The target, curlin subunit CsgB from Alishewanella: MGVAEVSANDASISLAQLLDRHGNSNALVILQRGTVNSADVTQSGLANVAELQQIGMLNEIALQQAGVGNQASVRQVGFGNQANLAQLGNANAISLEQWGGQSFDLTQIGNGIEISIVQY

The starting antibody Fv: VH: EVQLVQSGAEVKKPGESLKISCQAFGYTFTDHFIEWIRQMPGQGLEWIGLIYPFILQVNYNENFKGQATLSADKSSSTAYLQWSSLKASDTAMYFCARVPDDDSYGLALDYWGQGTMVTVSS VL: DVVMTQTPLSLPVTPGEPASISCTSGQSLKAKSGDNLLHWYLQKPGQSPKLLIYKASNRESGVPDRFSGSGSGTDFTLKISRVEAEDVGVYFCSQLTRKPRTFGQGTKLEIK

Here is the predicted structure of the unmutated complex.
Amino acid sequence: MGVAEVSANDASISLAQLLDRHGNSNALVILQRGTVNSADVTQSGLANVAELQQIGMLNEIALQQAGVGNQASVRQVGFGNQANLAQLGNANAISLEQWGGQSFDLTQIGNGIEISIVQY
Amino acid sequence: EVQLVQSGAEVKKPGESLKISCQAFGYTFTDHFIEWIRQMPGQGLEWIGLIYPFILQVNYNENFKGQATLSADKSSSTAYLQWSSLKASDTAMYFCARVPDDDSYGLALDYWGQGTMVTVSS
Amino acid sequence: DVVMTQTPLSLPVTPGEPASISCTSGQSLKAKSGDNLLHWYLQKPGQSPKLLIYKASNRESGVPDRFSGSGSGTDFTLKISRVEAEDVGVYFCSQLTRKPRTFGQGTKLEIK
């Protein structure tokens, strides 16, 4: 099984390509540009999908996906954005976009919970 | 060779505005944050803010929000500091400095401009 | 703001003797990676500051090996094993782990 390449500037595998390749496997794409950006991801279970993008400096993501078919999309732009996210269960989805030093913590416990957040 | 070249010294009166340039050479301008720092005569260093030229996003020291404006021109590889309504207490040496795009440097400021002396006399 | 406290503020030294500068931060400067994001700069008379030590202990290119940095978390030290006349200037510690970037007050190193 191939692992998606982590690169700030040289993305080699899109999320769609990863899912086509691995089926029910967990999928992770991390794109980072800038400096001192951190992403800490734990995926347990099947078909959990994470797409993370950090553009700037000192942006932090901690993501836990446990279960089946959870989806996370996180985009951090600027300085010092922080996200701590957990999806515990099945088919939960979160889309988070942070601009300029925002903080967001969320734990989704259950099934089919969908949240979309934009912070400025 | 990496170099930051700042505009020349300025003498101003209270209430006047200021625009200082910082032109980058020897590297890809949009890949690196630029920070602005001032030093009052005989004093320590005071951070004004930073700009990321790639997306033109700025972050200010809260003490200077509303007074300082940071901008950049990608085509000329130049960052600018503007200051509105100068006071005598704004007399200082103003520096630009860059952050490497290499994580191994941990947000150090690896190259500094030569400084721009701004004198505000009343 | 993260307060950076340097001691001493004035450091007269006889050439050839060691010097030590302390920098204490009001909050930990340790990043998630475990790196200590504390940097040292030297501003020689009439010049811009120049990077000396980055991430607490790494010498910048061209910095003599008589300079060393150490420390972790909140307490950091810059040491000069044998002070030379060219080392005269003001030494600053600095952080940007939390906005705004802050600097220590500066330590003015002078030859006795």

The site spanned neighbouring strands and loops of the target, including Val36, Gly56, Met57, Leu58 and Phe79. Heavy-chain Phe33 and Tyr52 lay against target Gly56, heavy-chain Leu107 reached target Val36, Met57 and Leu58, and light-chain Leu96 rested on target Phe79. Numbering runs sequentially along each chain, without an antibody scheme. All structures and effects here are a model's predictions, plausible but never measured.

Under heavy-chain Y52L with light-chain L96P, predicted affinity moved sharply downward. Tyr52 in CDR-H2 had covered target Gly56, and Leu96 in CDR-L3 had met target Phe79. The mutant could not be placed reliably, and neither mutation could be singled out.

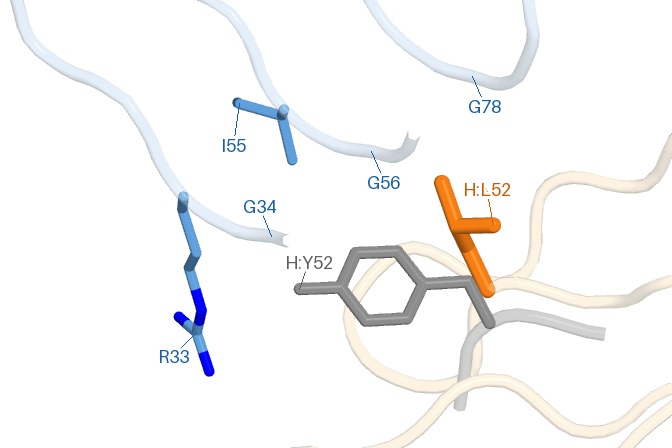
Heavy-chain Y52L near target Ile55, Gly56 and Gly78, with the old side chain gray, the new one orange and target residues blue. The close-ups each come from a single predicted structure, whose polar contacts are dashed; the text follows the consensus of the predictions, so the two can differ.

Scoring heavy-chain Y52V alone suggested much poorer binding, again without a trustworthy pose. Glycine leaves its backbone accessible to a flat ring, and a short, branched valine probably could not replace tyrosine over target Gly56.

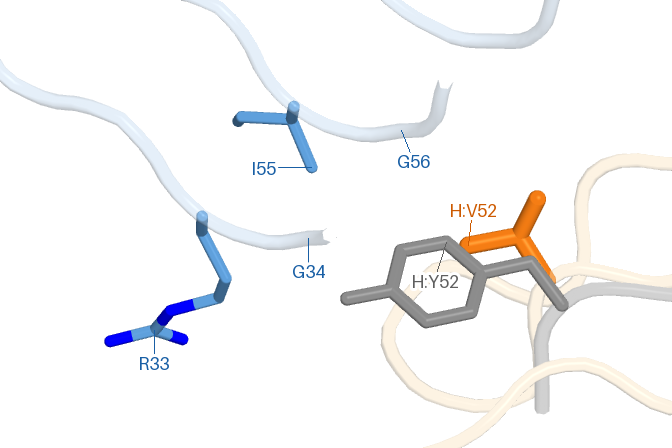
Heavy-chain Y52V near target Ile55 and Gly56.

For heavy-chain F33L with D101S, the prediction was greatly reduced binding. Phe33 in CDR-H1 had lain on target Gly56 and Met57, whereas Asp101 in CDR-H3 had only grazed target Gly34 and Thr35. The lost ring was the likelier cause, but the pair gave no dependable complex to inspect.

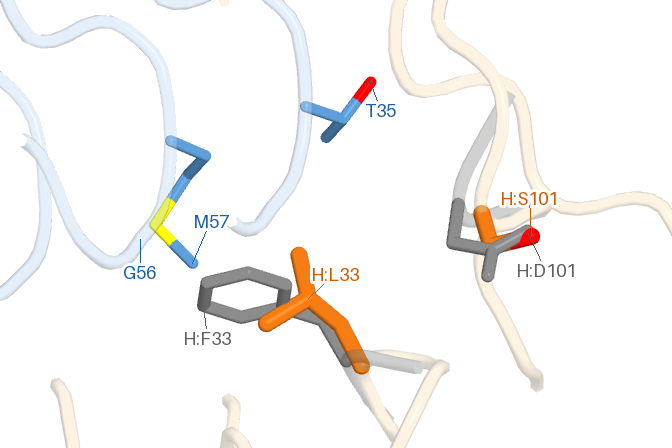
Heavy-chain F33L and D101S near target Thr35, Gly56 and Met57.

With heavy-chain F33T and L107F, modelled affinity fell steeply. Both original side chains had touched target Met57, so shrinking one and enlarging the other may have spoiled the fit around it. The mutant's placement was too uncertain to tell.

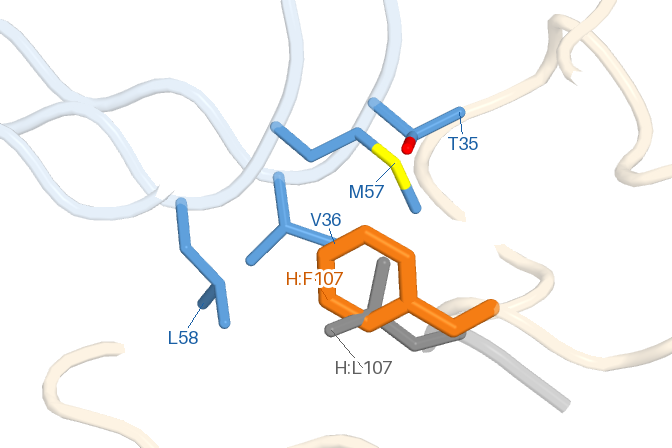
Heavy-chain L107F near target Val36, Met57 and Leu58.

Evaluating heavy-chain Y52Q with F54S suggested poorer binding. Gln52 met target Ile55 instead of Gly56, and Ser54 gave up the phenylalanine's contacts with target Arg33 and Ile55. Heavy-chain Gln57 also lost its hydrogen bond to the target Gly78 backbone. Two polar side chains apparently covered this surface less well than two rings.

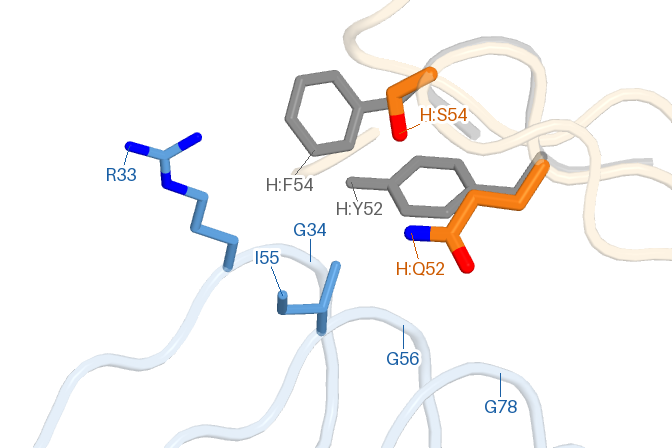
Heavy-chain Y52Q and F54S near target Arg33, Ile55 and Gly56.

The prediction for heavy-chain T30N was essentially no effect on binding. This CDR-H1 threonine had merely brushed target Arg33, so there was presumably little to lose when asparagine made no lasting contact. The starting design remained the parent sequence.

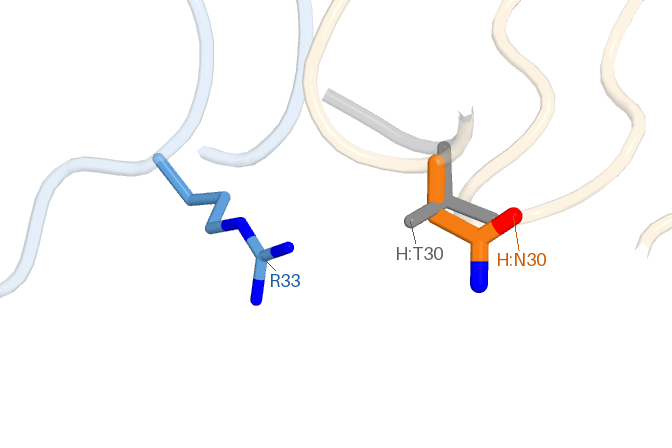
Heavy-chain T30N near target Arg33.

Under light-chain P100S, predicted affinity rose sharply, and this mutant became the parent sequence. Neither residue at this CDR-L3 position held a steady target contact. Elsewhere, heavy-chain Phe33 gained target Gly78 and Phe79, and heavy-chain Tyr52 gained Gly78, while some contacts lapsed, including those of heavy-chain Phe54 with target Arg33 and light-chain Lys32 with target Glu60. Removing proline's backbone constraint may have let the interface settle differently.

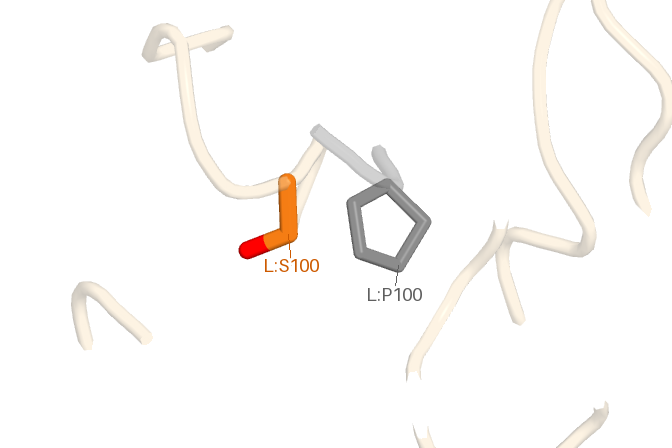
Light-chain P100S, with no target residue close enough to draw.

Scoring light-chain L37P suggested about the same binding, and it was not kept. Proline lost the CDR-L1 leucine's contact with target Val36, but heavy-chain Asp103 now leaned on target Thr35 and Val36, perhaps compensating.

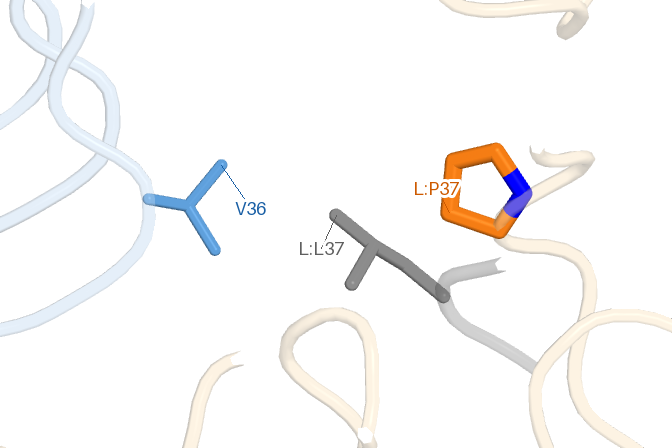
Light-chain L37P near target Val36.

Taken alone, heavy-chain L107F was predicted to do little to binding and was set aside. Phenylalanine kept target Val36 but lost Met57 and Leu58, hinting that this CDR-H3 position did not need them. It also pointed to heavy-chain F33T as the trouble in the earlier pair, although the parent sequence had since changed.

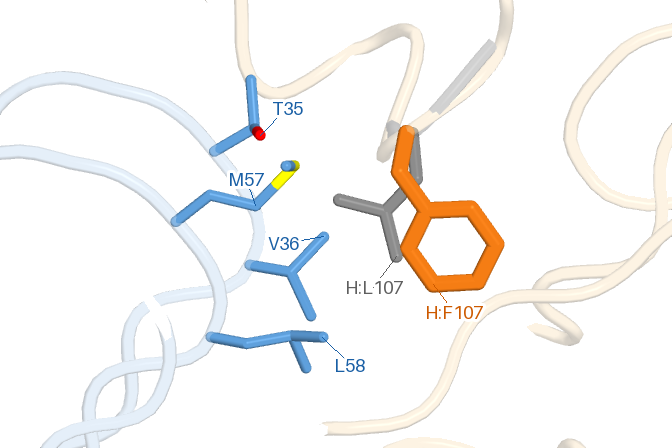
Heavy-chain L107F near target Thr35, Val36, Met57 and Leu58.

With heavy-chain S104D and light-chain T97Y, computed affinity moved upward, and both were carried forward. Heavy-chain position 104 made no persistent contact before or after. Light-chain Thr97 had only skimmed target Leu58 and Phe79, whereas tyrosine lay against Val36 and Leu58, a hydrophobic patch suited to a ring. The salt bridge to target Glu60 also passed from light-chain Arg98 to Lys99. Tyrosine offered the more visible explanation, but its effect was not isolated.

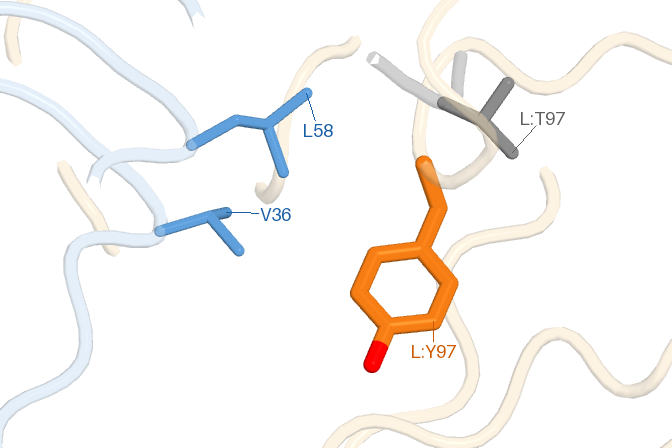
Light-chain T97Y near target Val36 and Leu58.

Modelling heavy-chain L107I suggested largely unchanged binding, so leucine stayed. Isoleucine held target Val36 and Met57 but not Leu58, and the heavy-chain Gly106 backbone gained a hydrogen bond to target Thr35, with no evident net benefit.

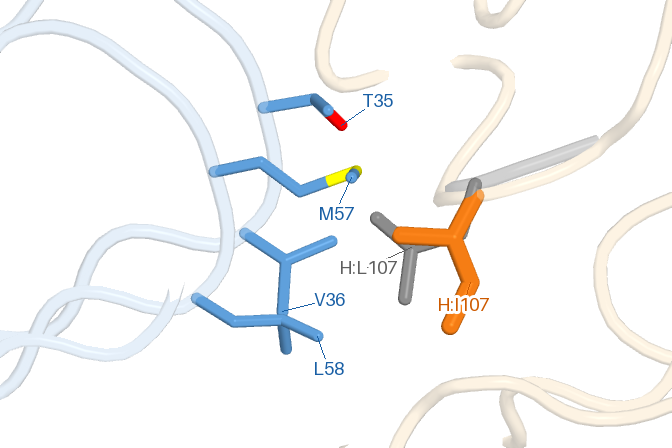
Heavy-chain L107I near target Thr35, Val36, Met57 and Leu58.

For heavy-chain Y52N, the predicted result was a large loss of binding. Tyrosine had spanned target Gly56 and Gly78, while asparagine scarcely reached Gly78. Heavy-chain Asp101 also lost its hydrogen bond to the target Gly34 backbone. As with valine, a smaller side chain seemed unable to stand in for the ring.

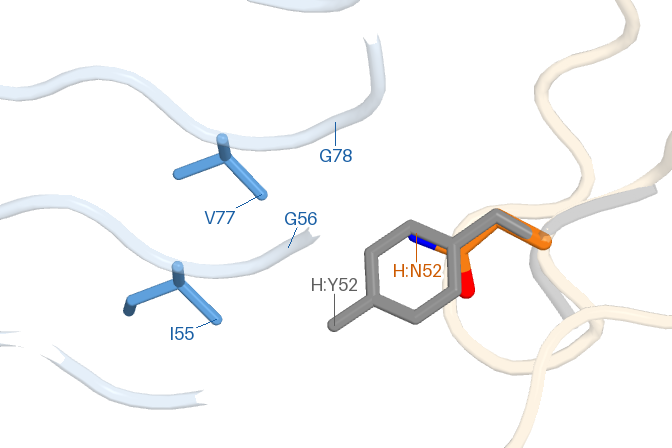
Heavy-chain Y52N near target Gly56, Val77 and Gly78.

Under heavy-chain N59H with light-chain L96I, expected affinity declined. Histidine touched target Phe79 as asparagine had. Isoleucine kept Phe79 but lost target Met57, and light-chain Lys99 slipped off Phe79. Branching nearer the backbone may have fitted less well at position 96, though histidine could have contributed.

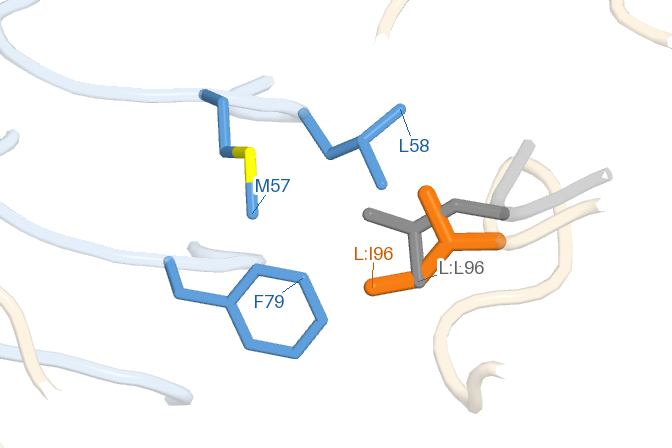
Light-chain L96I near target Met57, Leu58 and Phe79.

Scoring heavy-chain L107D suggested better binding, and it entered the parent sequence. Aspartate retained target Val36 while giving up Met57 and Leu58, and light-chain Leu96 picked up Leu58. The hydrogen bond from heavy-chain Gly106 to target Thr35 appeared too, but it had accompanied isoleucine without a gain. With no salt bridge to the new carboxylate, the contacts did not fully explain the result.

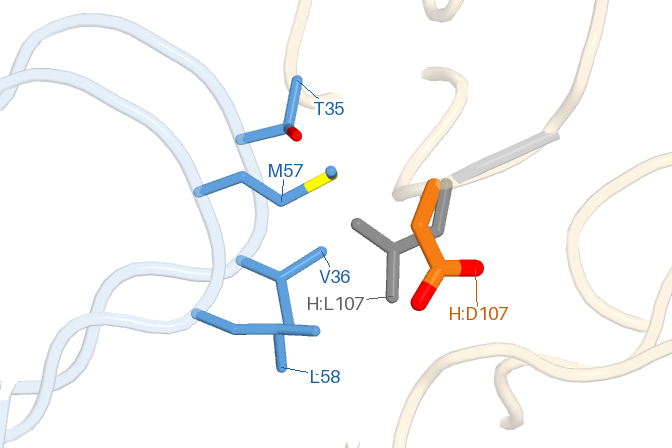
Heavy-chain L107D near target Thr35, Val36, Met57 and Leu58.

The prediction for light-chain L96Y was reduced binding. Tyrosine touched target Met57, Leu58 and Phe79 just as leucine had, but heavy-chain Val99 lost Met57, and light-chain Lys99 lost Leu58 and its salt bridge to target Glu60. The larger ring probably crowded its neighbours.

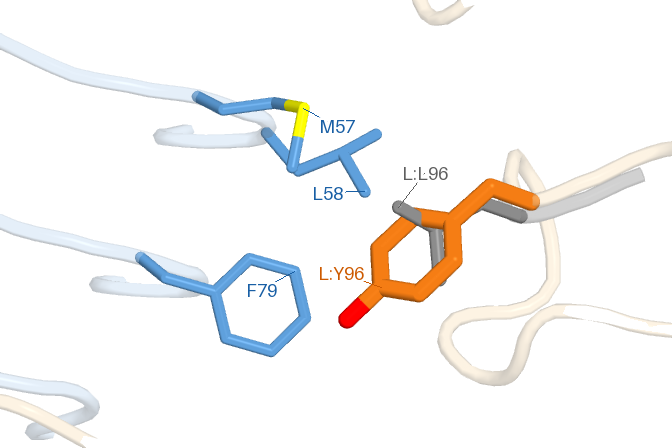
Light-chain L96Y near target Met57, Leu58 and Phe79.

With heavy-chain D103S, modelled affinity hardly moved, and the parent sequence stood. Aspartate had rested on target Thr35 and hydrogen-bonded to the Val36 backbone, while serine only grazed Gly34 and Thr35. That bond may have done little more than repay the cost of stripping water from the aspartate.

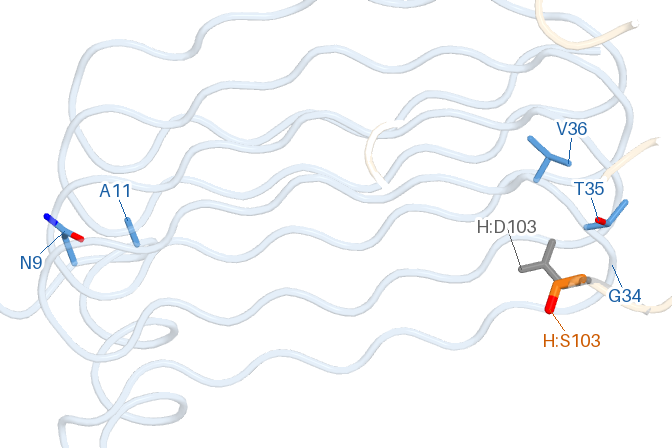
Heavy-chain D103S near target Gly34, Thr35 and Val36.

Evaluating heavy-chain F33P with light-chain L96A suggested far poorer binding. Phe33 had covered target Gly56, Met57 and Phe79, and Leu96 had covered Met57, Leu58 and Phe79. Proline now just brushed Met57, alanine just brushed Leu58, and the light-chain Lys99 salt bridge disappeared. Together the mutations probably hollowed out the hydrophobic centre.

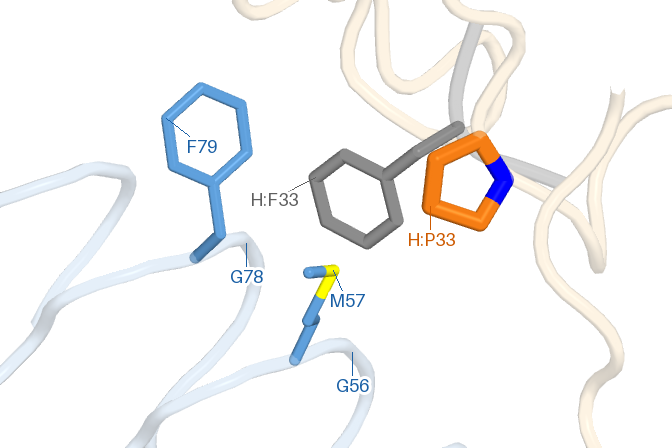
Heavy-chain F33P near target Gly56, Met57 and Phe79.

The best design combined heavy-chain S104D and L107D with light-chain T97Y and P100S. It was predicted to bind far better than the starting antibody, through a confidently modelled interface.

Its sequence: VH: EVQLVQSGAEVKKPGESLKISCQAFGYTFTDHFIEWIRQMPGQGLEWIGLIYPFILQVNYNENFKGQATLSADKSSSTAYLQWSSLKASDTAMYFCARVPDDDDYGDALDYWGQGTMVTVSS VL: DVVMTQTPLSLPVTPGEPASISCTSGQSLKAKSGDNLLHWYLQKPGQSPKLLIYKASNRESGVPDRFSGSGSGTDFTLKISRVEAEDVGVYFCSQLYRKSRTFGQGTKLEIK

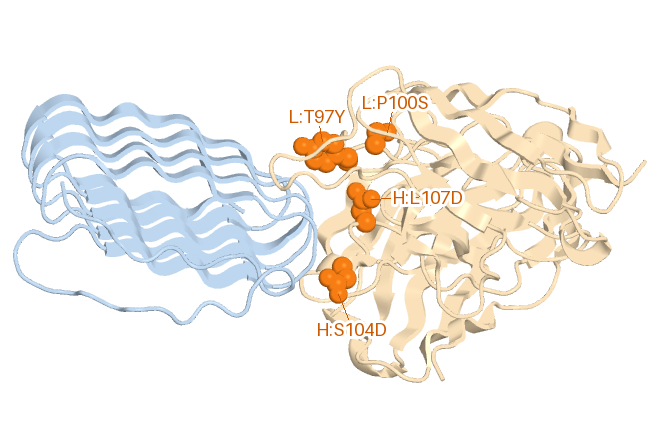
The final complex, with the target pale blue, the antibody pale orange and side chains that differ from the start as orange spheres.

Overall, the predictions favored aromatic rings at heavy-chain 33 and 52, which between them covered target Gly56, Met57, Gly78 and Phe79, and leucine at light-chain 96 against target Met57, Leu58 and Phe79. Around that centre, the favored design placed light-chain Tyr97 on target Val36 and Leu58, though this tyrosine was introduced only together with heavy-chain Asp104. It also paired light-chain Lys32 and Lys99 with target Asp40 and Glu60, respectively. Serine was preferred to proline at light-chain 100, and aspartate to leucine at heavy-chain 107, possibly through effects on their neighbours, while heavy-chain 30 and 103 and light-chain 37 tolerated the substitutions tried. The predictions argued against smaller, nonaromatic residues at heavy-chain 52 and a bulky ring at light-chain 96 and, on the evidence of paired mutations only, against removing the ring at heavy-chain 33 or shrinking or reshaping light-chain Leu96.